Antibody Recognition of the Helix-Turn-Helix Regulator Xre

The target is an HTH-type transcriptional regulator, Xre, from Bacillaceae, shown here as a sequence that may be one domain of the protein. Regulators of this family use a helix-turn-helix fold to bind DNA.

Target: MSILAKRMRHIREIKGHSQTKVAHALGISNVQLSRYESSERKPDPDFIKNIADFYEVSTDYLLGIIDTYTHQHSDEIDKVLNDPELGLWFKDIKDSAPERQEELRQFWEFIKMKEKNRKPEDKQK

The binder is an antibody Fv with a heavy chain (HC) and a light chain (LC), each numbered sequentially from its first residue.

Starting design: VH: QVQLQQPGAELVMPGASVKLSCKASGYLSRSSSMHWVKQRPGEGLEWIGEIYLFNDRTNDNQKFKGKATLTVDKSSSTAYMQLSSLTSEDSAVYYCAREGTGYGPGNGMAYWGQGTSVTVSS VL: DIQMTQSPSSLSASLGGKVTITCKASQDIKKFLAWYQHKPGKGPRLLIHYADRLQPGIPSRFSGSGSGRDYSFSISNLEPVDIATYYCLQAQDSYTFGAGTKLELK

A model of the two together, with the target as the first chain:
Amino acid sequence: MSILAKRMRHIREIKGHSQTKVAHALGISNVQLSRYESSERKPDPDFIKNIADFYEVSTDYLLGIIDTYTHQHSDEIDKVLNDPELGLWFKDIKDSAPERQEELRQFWEFIKMKEKNRKPEDKQK
Amino acid sequence: QVQLQQPGAELVMPGASVKLSCKASGYLSRSSSMHWVKQRPGEGLEWIGEIYLFNDRTNDNQKFKGKATLTVDKSSSTAYMQLSSLTSEDSAVYYCAREGTGYGPGNGMAYWGQGTSVTVSS
Amino acid sequence: DIQMTQSPSSLSASLGGKVTITCKASQDIKKFLAWYQHKPGKGPRLLIHYADRLQPGIPSRFSGSGSGRDYSFSISNLEPVDIATYYCLQAQDSYTFGAGTKLELK
């Protein structure tokens, strides 16, 4: 599977969209999008530009030329940056590949929500 | 923060058309869409369709084909829905809604307008 | 088109109790399912997305679960503020609301 196919699928899954929704948004069939994400078919350069614009990532990231995509900070990350020990941990994350950074951000958001919703006794300490 | 502004009420004549507005403020992801939802008195929510400000593409519920037309004005960040050939069946509250910008599968329609009450007088 | 069957259409429960509402899809919706609370005079409020992910600011007494075609939503420790109509929404292919469940307190 090409890096283009893997990265298109990864960003779609991070954004939380079904293949059908993205296909509707970009004016292609869901079969065409499925084939692009599985490497069964290669999209043309105009489509690569359009999907990069839609996902708000660079074409260089999608094509594997760079490992970092341009993405805005979230306020949750700023809270981590202000903790001295977590700041060192975040520096390691900052130097990692963009896919790993995004996965950790999603996981951190999930943990924060899960702990608030399921373990209120932990807040007392 | 995303906020969606809708006018509160519209009184319209049978057979006429009405154009409902939904003005968005705050940051909105290009991968989100604006949705329109209908609720008749005493009835449930019914999805009408969605439109992307990014490219004006729509995905419409076939039930509303010929009834509802979705458009956008990118310069004002305003979505519109035109309802045509109004009948009493079109008397309802019409909501606009937009998807959230969080991470993870299936973000849902996180931001909602307060709805526009459309009354088709006889 | 994907059809959603929501059950029950209405229910009554006591303060502090627990209720469960279900939605069944006509086909696999791959957890692309959300739950909404709707009170008269207000826009709907998103509670849960992706079947089991709580929205920020939603109390932990709300929960969701399910996969494939079968999904559940529960409210524990019911409070008077929970009186509302609740809807599921599938988002796998276009969008379909369930018919709704009107919750009343005894």
């Amino acid at each position: 599977m090409s890096i283009l196919a893997k990265r298109m699928r990864h960003i779609r899954e991070i954004k939380g969209h079904s293949q059908t929704k993205v296909a509707h948004a970009l004016g292609i069939s869901n079969v065409q999008l499925s084939r692009y994400e599985s490497s069964e078919r290669k999209p043309d350069p105009d489509f690569i530009k359009n999907i990069a614009d839609f996902y708000e990532v660079s074409t260089d990231y999608l094509l594997g030329i760079i490992d970092t995509y341009t993405h805005q900070h979230s306020d949750e990350i700023d809270k981590v940056l202000n903790d001295p020990e977590l700041g060192l941990w975040f520096k390691d994350i900052k130097d990692s590949a963009p896919e790993r950074q995004e996965e950790l951000r999603q996981f951190w958001e999930f943990i924060k929500m899960k702990e608030k919703n399921r373990k209120p006794e932990d807040k007392q300490k | 923060q995303v906020q969606l502004q809708q006018p509160g009420a519209e009184l319209v004549m049978p057979g006429a058309s009405v154009k409902l507005s939904c003005k968005a403020s705050g940051y909105l992801s290009r991968s989100s869409s604006m949705h329109w939802v209908k609720q008749r008195p005493g009835e449930g929510l019914e999805w009408i369709g969605e439109i992307y400000l990014f490219n004006d593409r729509t995905n419409d519920n076939q039930k509303f084909k010929g009834k509802a037309t979705l458009t956008v004005d990118k310069s004002s960040s305003t979505a519109y829905m035109q309802l045509s050939s109004l009948t009493s069946e079109d008397s309802a509250v019409y909501y606009c809604a937009r998807e959230g910008t969080g991470y993870g599968p299936g973000n849902g329609m996180a931001y909602w307008g307060q709805g526009t009450s459309v009354t088709v007088s006889s | 088109d994907i059809q959603m069957t929501q059950s029950p259409s209405s229910l009554s429960a006591s303060l502090g109790g627990k209720v469960t509402i279900t939605c069944k899809a006509s086909q696999d919706i791959k957890k692309f399912l959300a739950w909404y609370q709707h009170k008269p005079g207000k826009g709907p409020r998103l509670l849960i997305h992706y079947a089991d992910r709580l929205q920020p600011g939603i109390p932990s007494r709300f929960s969701g679960s399910g996969s494939g075609r079968d999904y559940s939503f529960s409210i524990s420790n019911l409070e008077p503020v929970d009186i509302a109509t609740y809807y599921c929404l599938q988002a796998q292919d276009s969008y379909t609301f369930g018919a709704g469940t009107k919750l009343e307190l005894k």

The structures and effects described here are computed, not measured: plausible model predictions that no experiment has checked.

The site combines helix residues (Ile14, Lys15, Thr20 to Leu26, Asn50, Asp53, Phe54) with loop residues (Gly16 to Ser18, Gly27, Glu56, His71, His73). In the starting model, target Lys21 forms salt bridges with HC Glu50 and HC Glu99 and hydrogen bonds with HC Ser33, HC Tyr52 and LC Tyr95. Each step below applies its mutations to the running best.

Step 1. Three HC mutations come together: Tyr52 to Ser and Asn59 to Ser in CDR-H2, and Asn107 to Asp in CDR-H3. Tyr52 hydrogen-bonds to Lys21 and lies against Ala25 and Phe54, Asn59 rests on His24, and Asn107 only grazes Lys15 and Gly16. Predicted affinity is far lower, so the starting design remains the running best. Ser52 has no steady contact and Ser59 merely brushes His24, although Asp107 gains His17 and a side-chain hydrogen bond to the Ser18 backbone. The smaller serines probably leave too little contact surface.

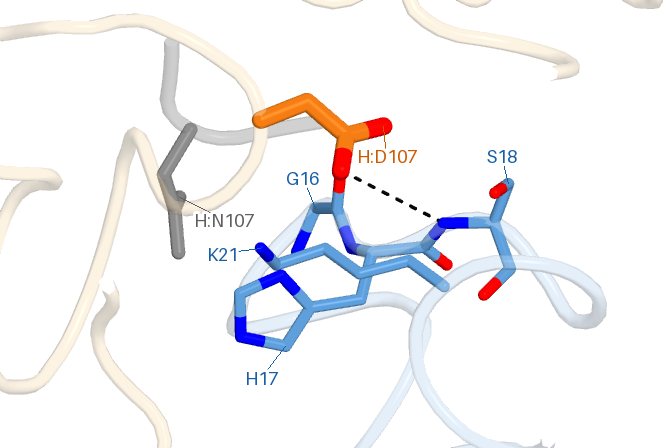
HC Asn107 to Asp near target Gly16, His17, Ser18 and Lys21, with the old side chain gray, the new one orange and target residues blue. Here and below, any dashes link polar atoms that lie close in one sampled model; the text counts only contacts that most of the models share.

Step 2. HC Ser31 to Trp (CDR-H1), HC Asn55 to Phe (CDR-H2) and LC Arg53 to Val (CDR-L2) are tried. Ser31 hydrogen-bonds to His17 through both backbone and side chain and touches Phe54; Asn55's side chain bonds to the Ala25 backbone; Arg53 has no steady contact. The set is predicted to be damaging and is dropped. Trp31 covers Leu26, Asn50, Asp53 and Phe54 and bonds to Asp53, but the His17 bonds are gone. Phe55 only grazes Ala25, plausibly because its side chain cannot hydrogen-bond.

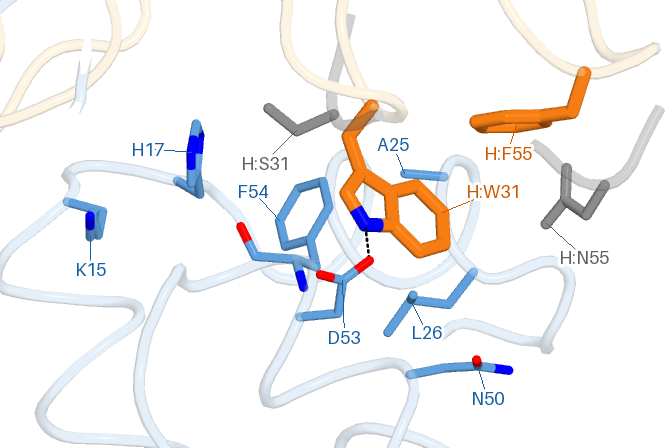
HC Ser31 to Trp and HC Asn55 to Phe, with target His17, Ala25, Asp53 and Phe54 among the residues drawn.

Step 3. The HC mutations are Ser29 to Leu and Ser31 to Asn in CDR-H1, and Gly104 to Thr in CDR-H3. Ser29 grazes Lys15 and Glu56, Ser31 holds His17 as before, and Gly104 skims Ile14, Lys15 and Gly16. By the model this variant is less likely to bind, and the running best stands. Leu29 and Thr104 have no steady contact, and Asn31 only brushes Glu56. Asn31 is polar too, so the loss of His17 suggests that polarity alone does not preserve this contact.

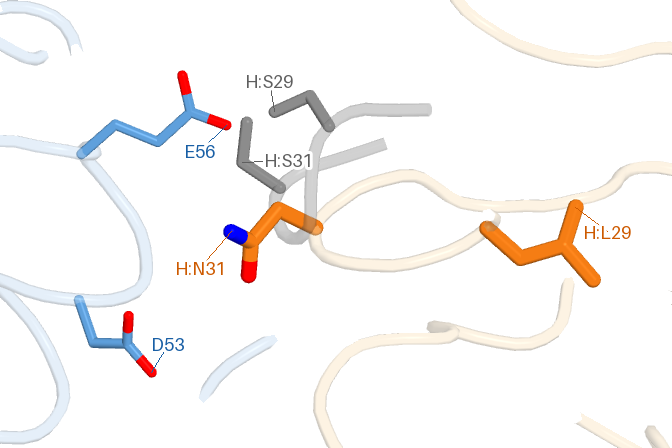
HC Ser31 to Asn and HC Ser29 to Leu beside target Asp53 and Glu56.

Step 4. HC Ser29 to Ala is paired with HC Tyr52 to Gly. Ser29 has only its light touch on Lys15 and Glu56, while Tyr52 reaches Lys21, Ala25 and Phe54. Predicted affinity is lower, and the pair is not kept. Gly52 touches nothing steadily, as expected of a residue without a side chain. HC Phe54 also comes away from the target's Phe54, and Ser31 loses its backbone bond to His17.

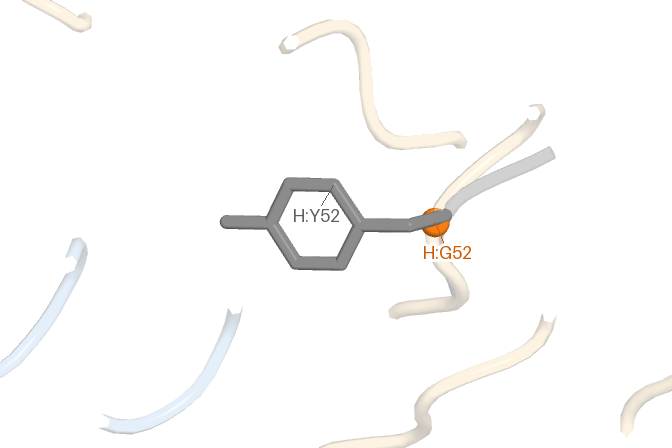
HC Tyr52 to Gly, with no target residue close enough to be drawn.

Step 5. HC Phe54 to Gly and HC Arg57 to Lys, both in CDR-H2, join LC Phe32 to Ser in CDR-L1. HC Phe54 stacks against the target's Phe54, Arg57 lies on Gly27, and LC Phe32 covers His17 and Ser18. The combination is predicted to be severely damaging, and the starting design is retained. The model gives no trustworthy placement for this variant, so its new contacts cannot be read. Losing two aromatic side chains at once is a reasonable suspect, but their shares cannot be separated.

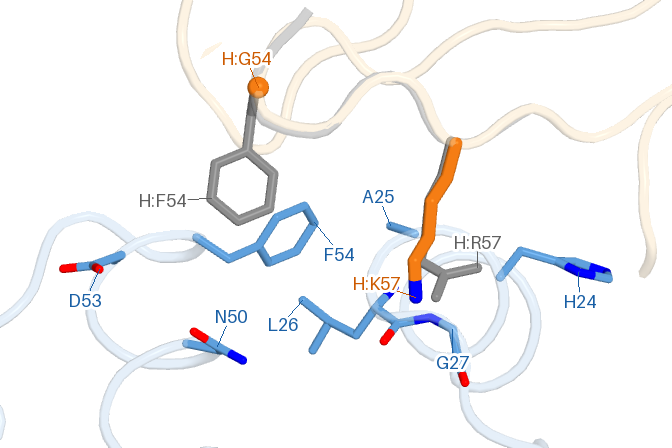
HC Arg57 to Lys and HC Phe54 to Gly, with target His24, Ala25, Gly27 and Phe54 among the residues drawn.

Step 6. HC Tyr52 to Phe is combined with HC Gly102 to Glu in CDR-H3. Tyr52 has its hydrogen bond to Lys21 and its contacts with Ala25 and Phe54; Gly102 has no steady contact. Predicted affinity is higher, and this variant becomes the running best. Phe52 now rests on Lys21, His24 and Ala25, while HC Phe54 adds Asn50 and Asp53. Glu102 still touches nothing steadily. Phe52 keeps an aromatic ring for packing, which may offset the lost hydroxyl.

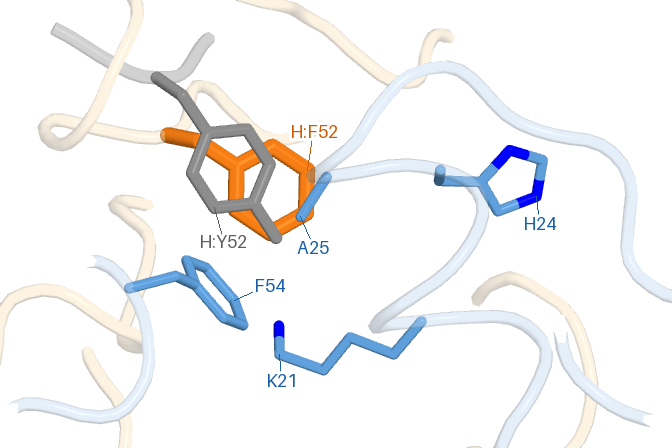
HC Tyr52 to Phe beside target Lys21, His24, Ala25 and Phe54.

Step 7. HC Phe52 to Ile is tried with HC Thr101 to Val in CDR-H3. Phe52 covers Lys21, His24 and Ala25, whereas Thr101 has no steady contact. The pair is less likely to bind, by the model, and is set aside. Ile52 keeps only Ala25, and contacts from Arg57 to Gly27 and from Tyr103 to Ile14 disappear, despite a new Arg30 salt bridge with Glu56. The contacts do not show which mutation is responsible.

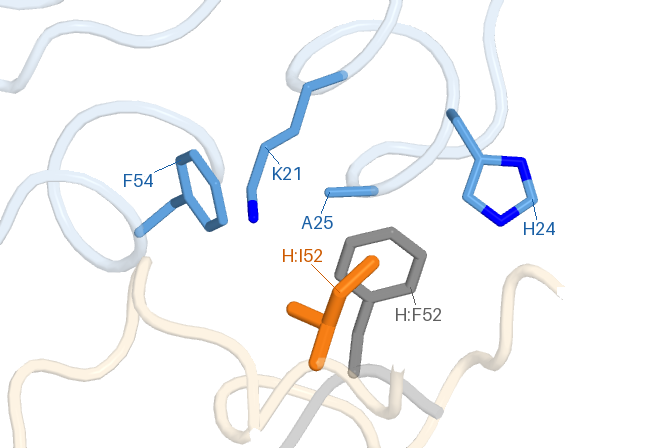
HC Phe52 to Ile beside target Lys21, His24, Ala25 and Phe54.

Step 8. HC Tyr103 to Glu (CDR-H3) accompanies LC Tyr95 to Ser (CDR-L3). Tyr103 lies against Ile14, and Tyr95 hydrogen-bonds to Lys21. The change is predicted to be tolerated, with affinity about the same, so the running best is unchanged. Glu103 still touches Ile14, and Ser95 loses Lys21. The remaining HC partners of Lys21 may cover that loss, and Arg30 gains a salt bridge with Glu56.

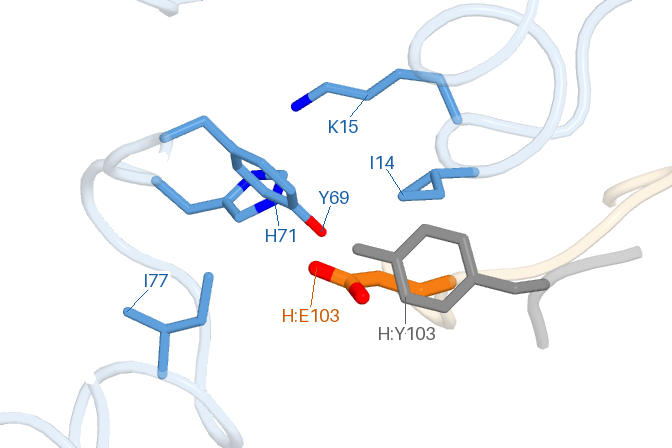
HC Tyr103 to Glu, with target Ile14, Lys15 and His71 among the residues drawn.

Step 9. The mutations are HC Leu28 to Gln (CDR-H1), HC Asn59 to Asp (CDR-H2) and LC Asp93 to Val (CDR-L3). Leu28 has no steady contact, Asn59 rests on His24, and Asp93 rests on Thr20. Predicted affinity falls, and the set is not carried forward. Asp59 and Val93 nevertheless keep their old neighbors, and Gln28 remains without one. Arg57 loses Gly27, but the contacts do not convincingly explain the result.

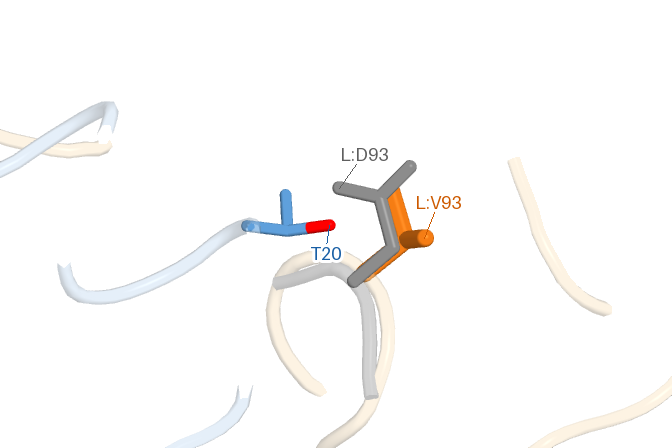
LC Asp93 to Val beside target Thr20.

Step 10. Two CDR-H1 mutations are made, HC Ser29 to Phe and HC Ser33 to Val. Ser29 only grazes Lys15 and Glu56; Ser33 hydrogen-bonds to Lys21. Together they are predicted to be damaging, and the running best survives. Phe29 turns to Ile77, while Val33 barely meets Lys21, probably because its nonpolar side chain cannot replace serine's hydrogen bond. Tyr27 and Arg30 also lose their contacts with Glu56.

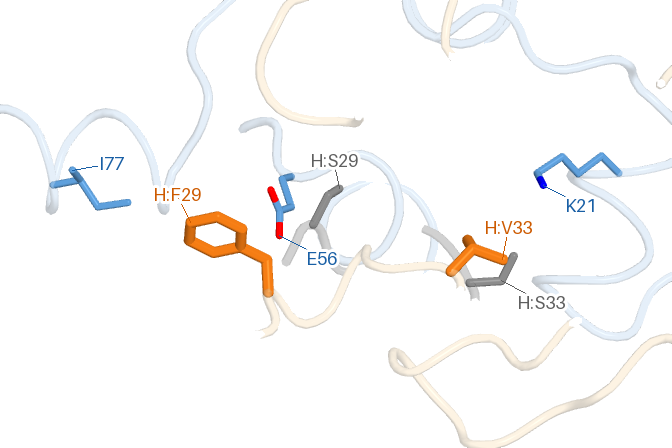
HC Ser29 to Phe and HC Ser33 to Val near target Lys21, Glu56 and Ile77.

Step 11. HC Phe52 to Ile returns, now with HC Pro105 to Ala (CDR-H3) and LC Pro56 to Glu (CDR-L2). Phe52 covers Lys21, His24 and Ala25, Pro105 grazes Glu13 and Gly16, and LC Pro56 has no steady contact. This time predicted affinity is higher, and the variant is the new running best. Ile52 again keeps only Ala25, but Arg57 joins it there, Thr58 gains a backbone bond to His24, and Gly106 pairs with Lys15, backbone to backbone. Since Ile52 also appeared in step 7, its effect seems to depend on its companions.

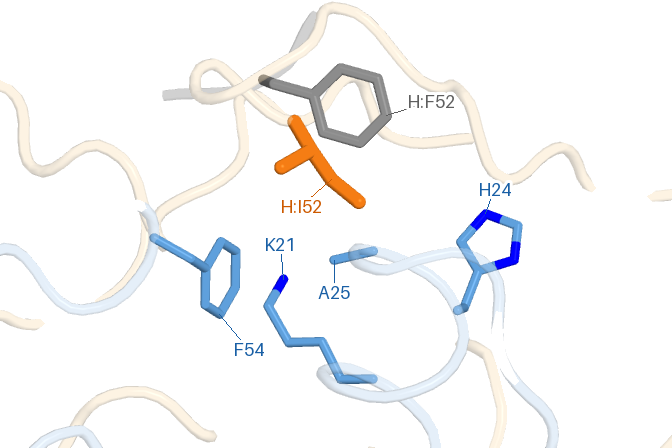
HC Phe52 to Ile, in its second combination, beside target Lys21, His24, Ala25 and Phe54.

Step 12. HC Arg98 to Asn and HC Tyr103 to Ser both fall in CDR-H3. Arg98 has no steady contact, and Tyr103 lies against Ile14. The pair is predicted to be advantageous and replaces the running best. Asn98 and Ser103 make no steady contacts themselves, and LC Tyr95 loses Lys21. However, Thr101 now rests on Lys15 and His17, and Glu102 forms a salt bridge with Lys15, an attraction of opposite charges that may contribute to the gain.

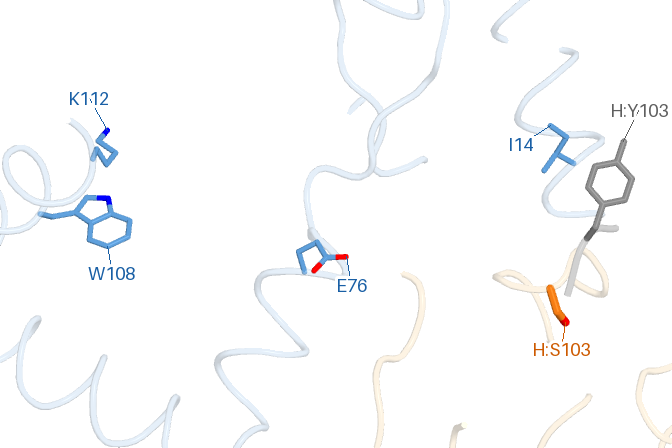
HC Tyr103 to Ser, with target Ile14 and Lys112 among the residues drawn.

Step 13. HC Arg30 to His (CDR-H1) comes with HC Thr101 to Val and HC Asn107 to His (CDR-H3). Arg30 touches Glu56 and bonds to it through its backbone, Thr101 meets Lys15 and His17, and Asn107 bonds to the Gly16 backbone through both backbone and side chain. Predicted affinity is essentially level, so the running best stays. His30 keeps Glu56 and adds the Asp53 backbone, His107 keeps both Gly16 bonds, and Val101 keeps only Lys15. These retained contacts may balance the lost Glu102 to Lys15 salt bridge.

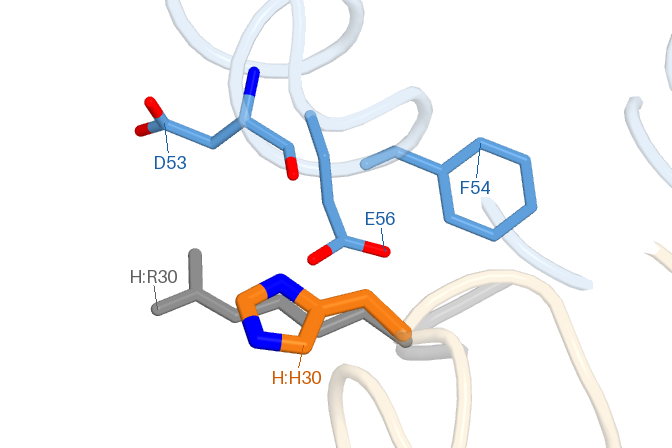
HC Arg30 to His beside target Asp53, Phe54 and Glu56.

Step 14. HC Ser31 to Ala is joined by HC Thr101 to Trp. Ser31 bonds to His17 through backbone and side chain and touches Phe54; Thr101 sits on Lys15 and His17. By the model, this variant is far less likely to bind, and it is rejected. Ala31 touches Lys15 and Phe54, and Trp101 retains only Lys15. Alanine has no hydroxyl to restore the His17 bond, a likely part of the loss, and Glu102 also releases Lys15.

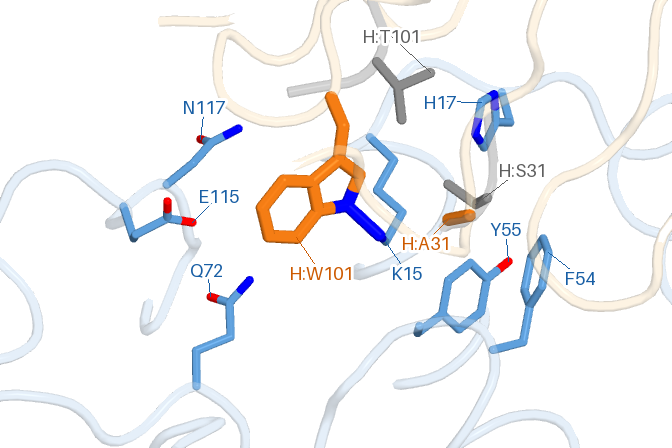
HC Ser31 to Ala and HC Thr101 to Trp, with target Lys15, His17 and Phe54 among the residues drawn.

Step 15. HC Glu102 to Thr and HC Gly104 to Leu are introduced in CDR-H3. Glu102 forms a salt bridge with Lys15, though it also lies near the like-charged Glu56; Gly104 grazes Ile14, Lys15 and Gly16. Predicted affinity is lower, and neither mutation is kept. Thr102 and Leu104 have no steady contact, and Thr101 leaves Lys15 and His17. An uncharged threonine cannot replace the salt bridge, which may explain part of the drop.

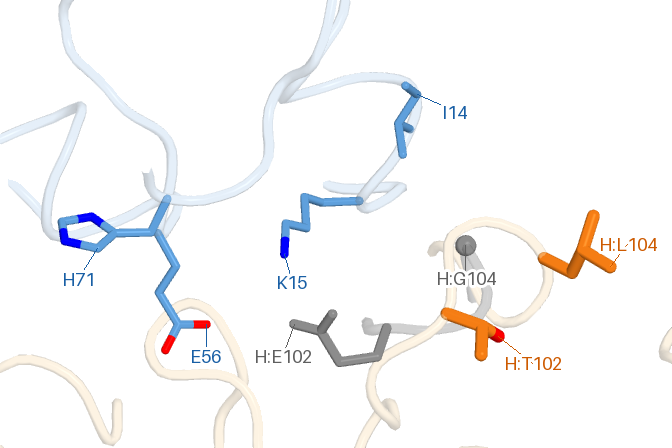
HC Glu102 to Thr and HC Gly104 to Leu near target Ile14, Lys15, Glu56 and His71.

Step 16. HC Thr101 to Arg is paired with HC Glu102 to Val. Thr101 rests on Lys15 and His17, and Glu102 is bound to Lys15. The pair is predicted to be damaging, leaving the running best in place. Neither new residue keeps a steady contact. Arginine and Lys15 are both positive, so repulsion is a plausible cause, alongside the loss of Glu102's negative charge.

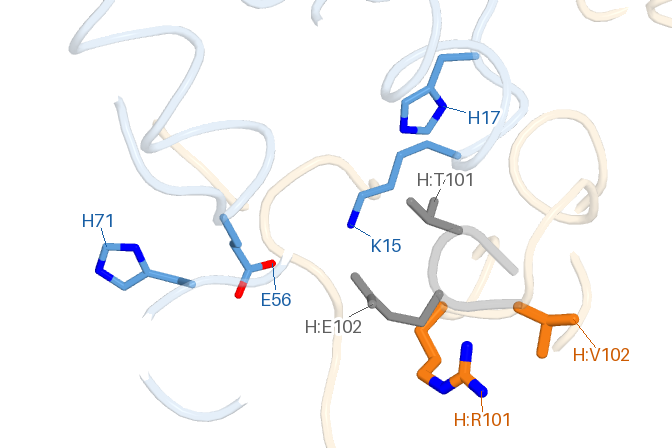
HC Thr101 to Arg and HC Glu102 to Val near target Lys15, His17, Glu56 and His71.

Step 17. HC Ser33 to Tyr (CDR-H1) is tried with LC Phe32 to Pro (CDR-L1). Ser33 hydrogen-bonds to Lys21, and LC Phe32 covers His17 and Ser18. Predicted affinity is far lower, and the running best holds. Tyr33 actually gains contacts, touching Lys21 and bonding to its backbone and to His24, but Pro32 has none. Asn59 also leaves His24, and Thr101 leaves Lys15. Tyrosine's bulk and the missing light-chain aromatic ring are both possible causes.

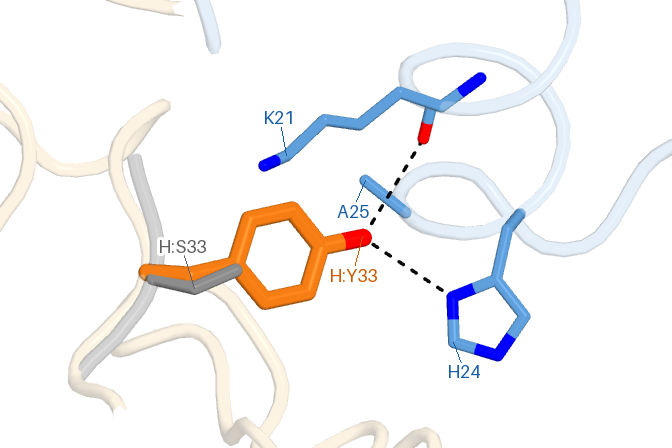
HC Ser33 to Tyr beside target Lys21, His24 and Ala25.

The overall best is the variant from step 12, with far higher predicted affinity than the starting design. It carries HC Tyr52 to Ile, Arg98 to Asn, Gly102 to Glu, Tyr103 to Ser and Pro105 to Ala, plus LC Pro56 to Glu.

Final design: VH: QVQLQQPGAELVMPGASVKLSCKASGYLSRSSSMHWVKQRPGEGLEWIGEIILFNDRTNDNQKFKGKATLTVDKSSSTAYMQLSSLTSEDSAVYYCANEGTESGAGNGMAYWGQGTSVTVSS VL: DIQMTQSPSSLSASLGGKVTITCKASQDIKKFLAWYQHKPGKGPRLLIHYADRLQEGIPSRFSGSGSGRDYSFSISNLEPVDIATYYCLQAQDSYTFGAGTKLELK

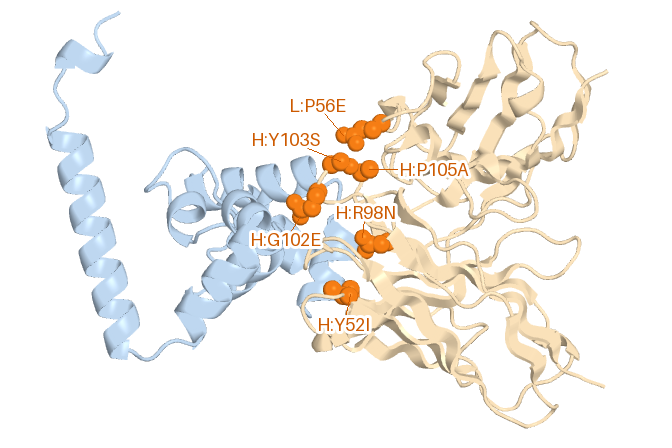
The whole final complex, with the target pale blue, the binder pale orange and the side chains that differ from the start as orange spheres.

What this target wants from a binder

The predictions favor a polar, negatively charged grip on the target's lysines. HC Glu50 and Glu99 hold Lys21 in the final model, though neither was ever mutated. HC Ser33 suits the same lysine: Val and Tyr both accompanied losses. HC Glu102 can reach Lys15, and replacing it with Thr or Val went with lower predictions, yet step 13 lost that salt bridge without a clear penalty.

HC Ser31, small and able to hydrogen-bond, is favored beside His17; Trp, Asn and Ala all came with declines. At HC 101, Thr is the safest choice seen, Val gave mixed results, and Trp and Arg are best avoided. Aromatic residues look valuable at HC 54, against Phe54, and at LC 32, over His17 and Ser18, although their replacements were always tested in combination.

At HC 52, a side chain with some nonpolar bulk beside Ala25 is favored over Ser or Gly, with Phe and Ile each appearing in improved designs. HC Tyr103 and LC Tyr95 seem less essential. Because nearly every lesson comes from grouped mutations, each is best treated as a guide for single-mutation tests.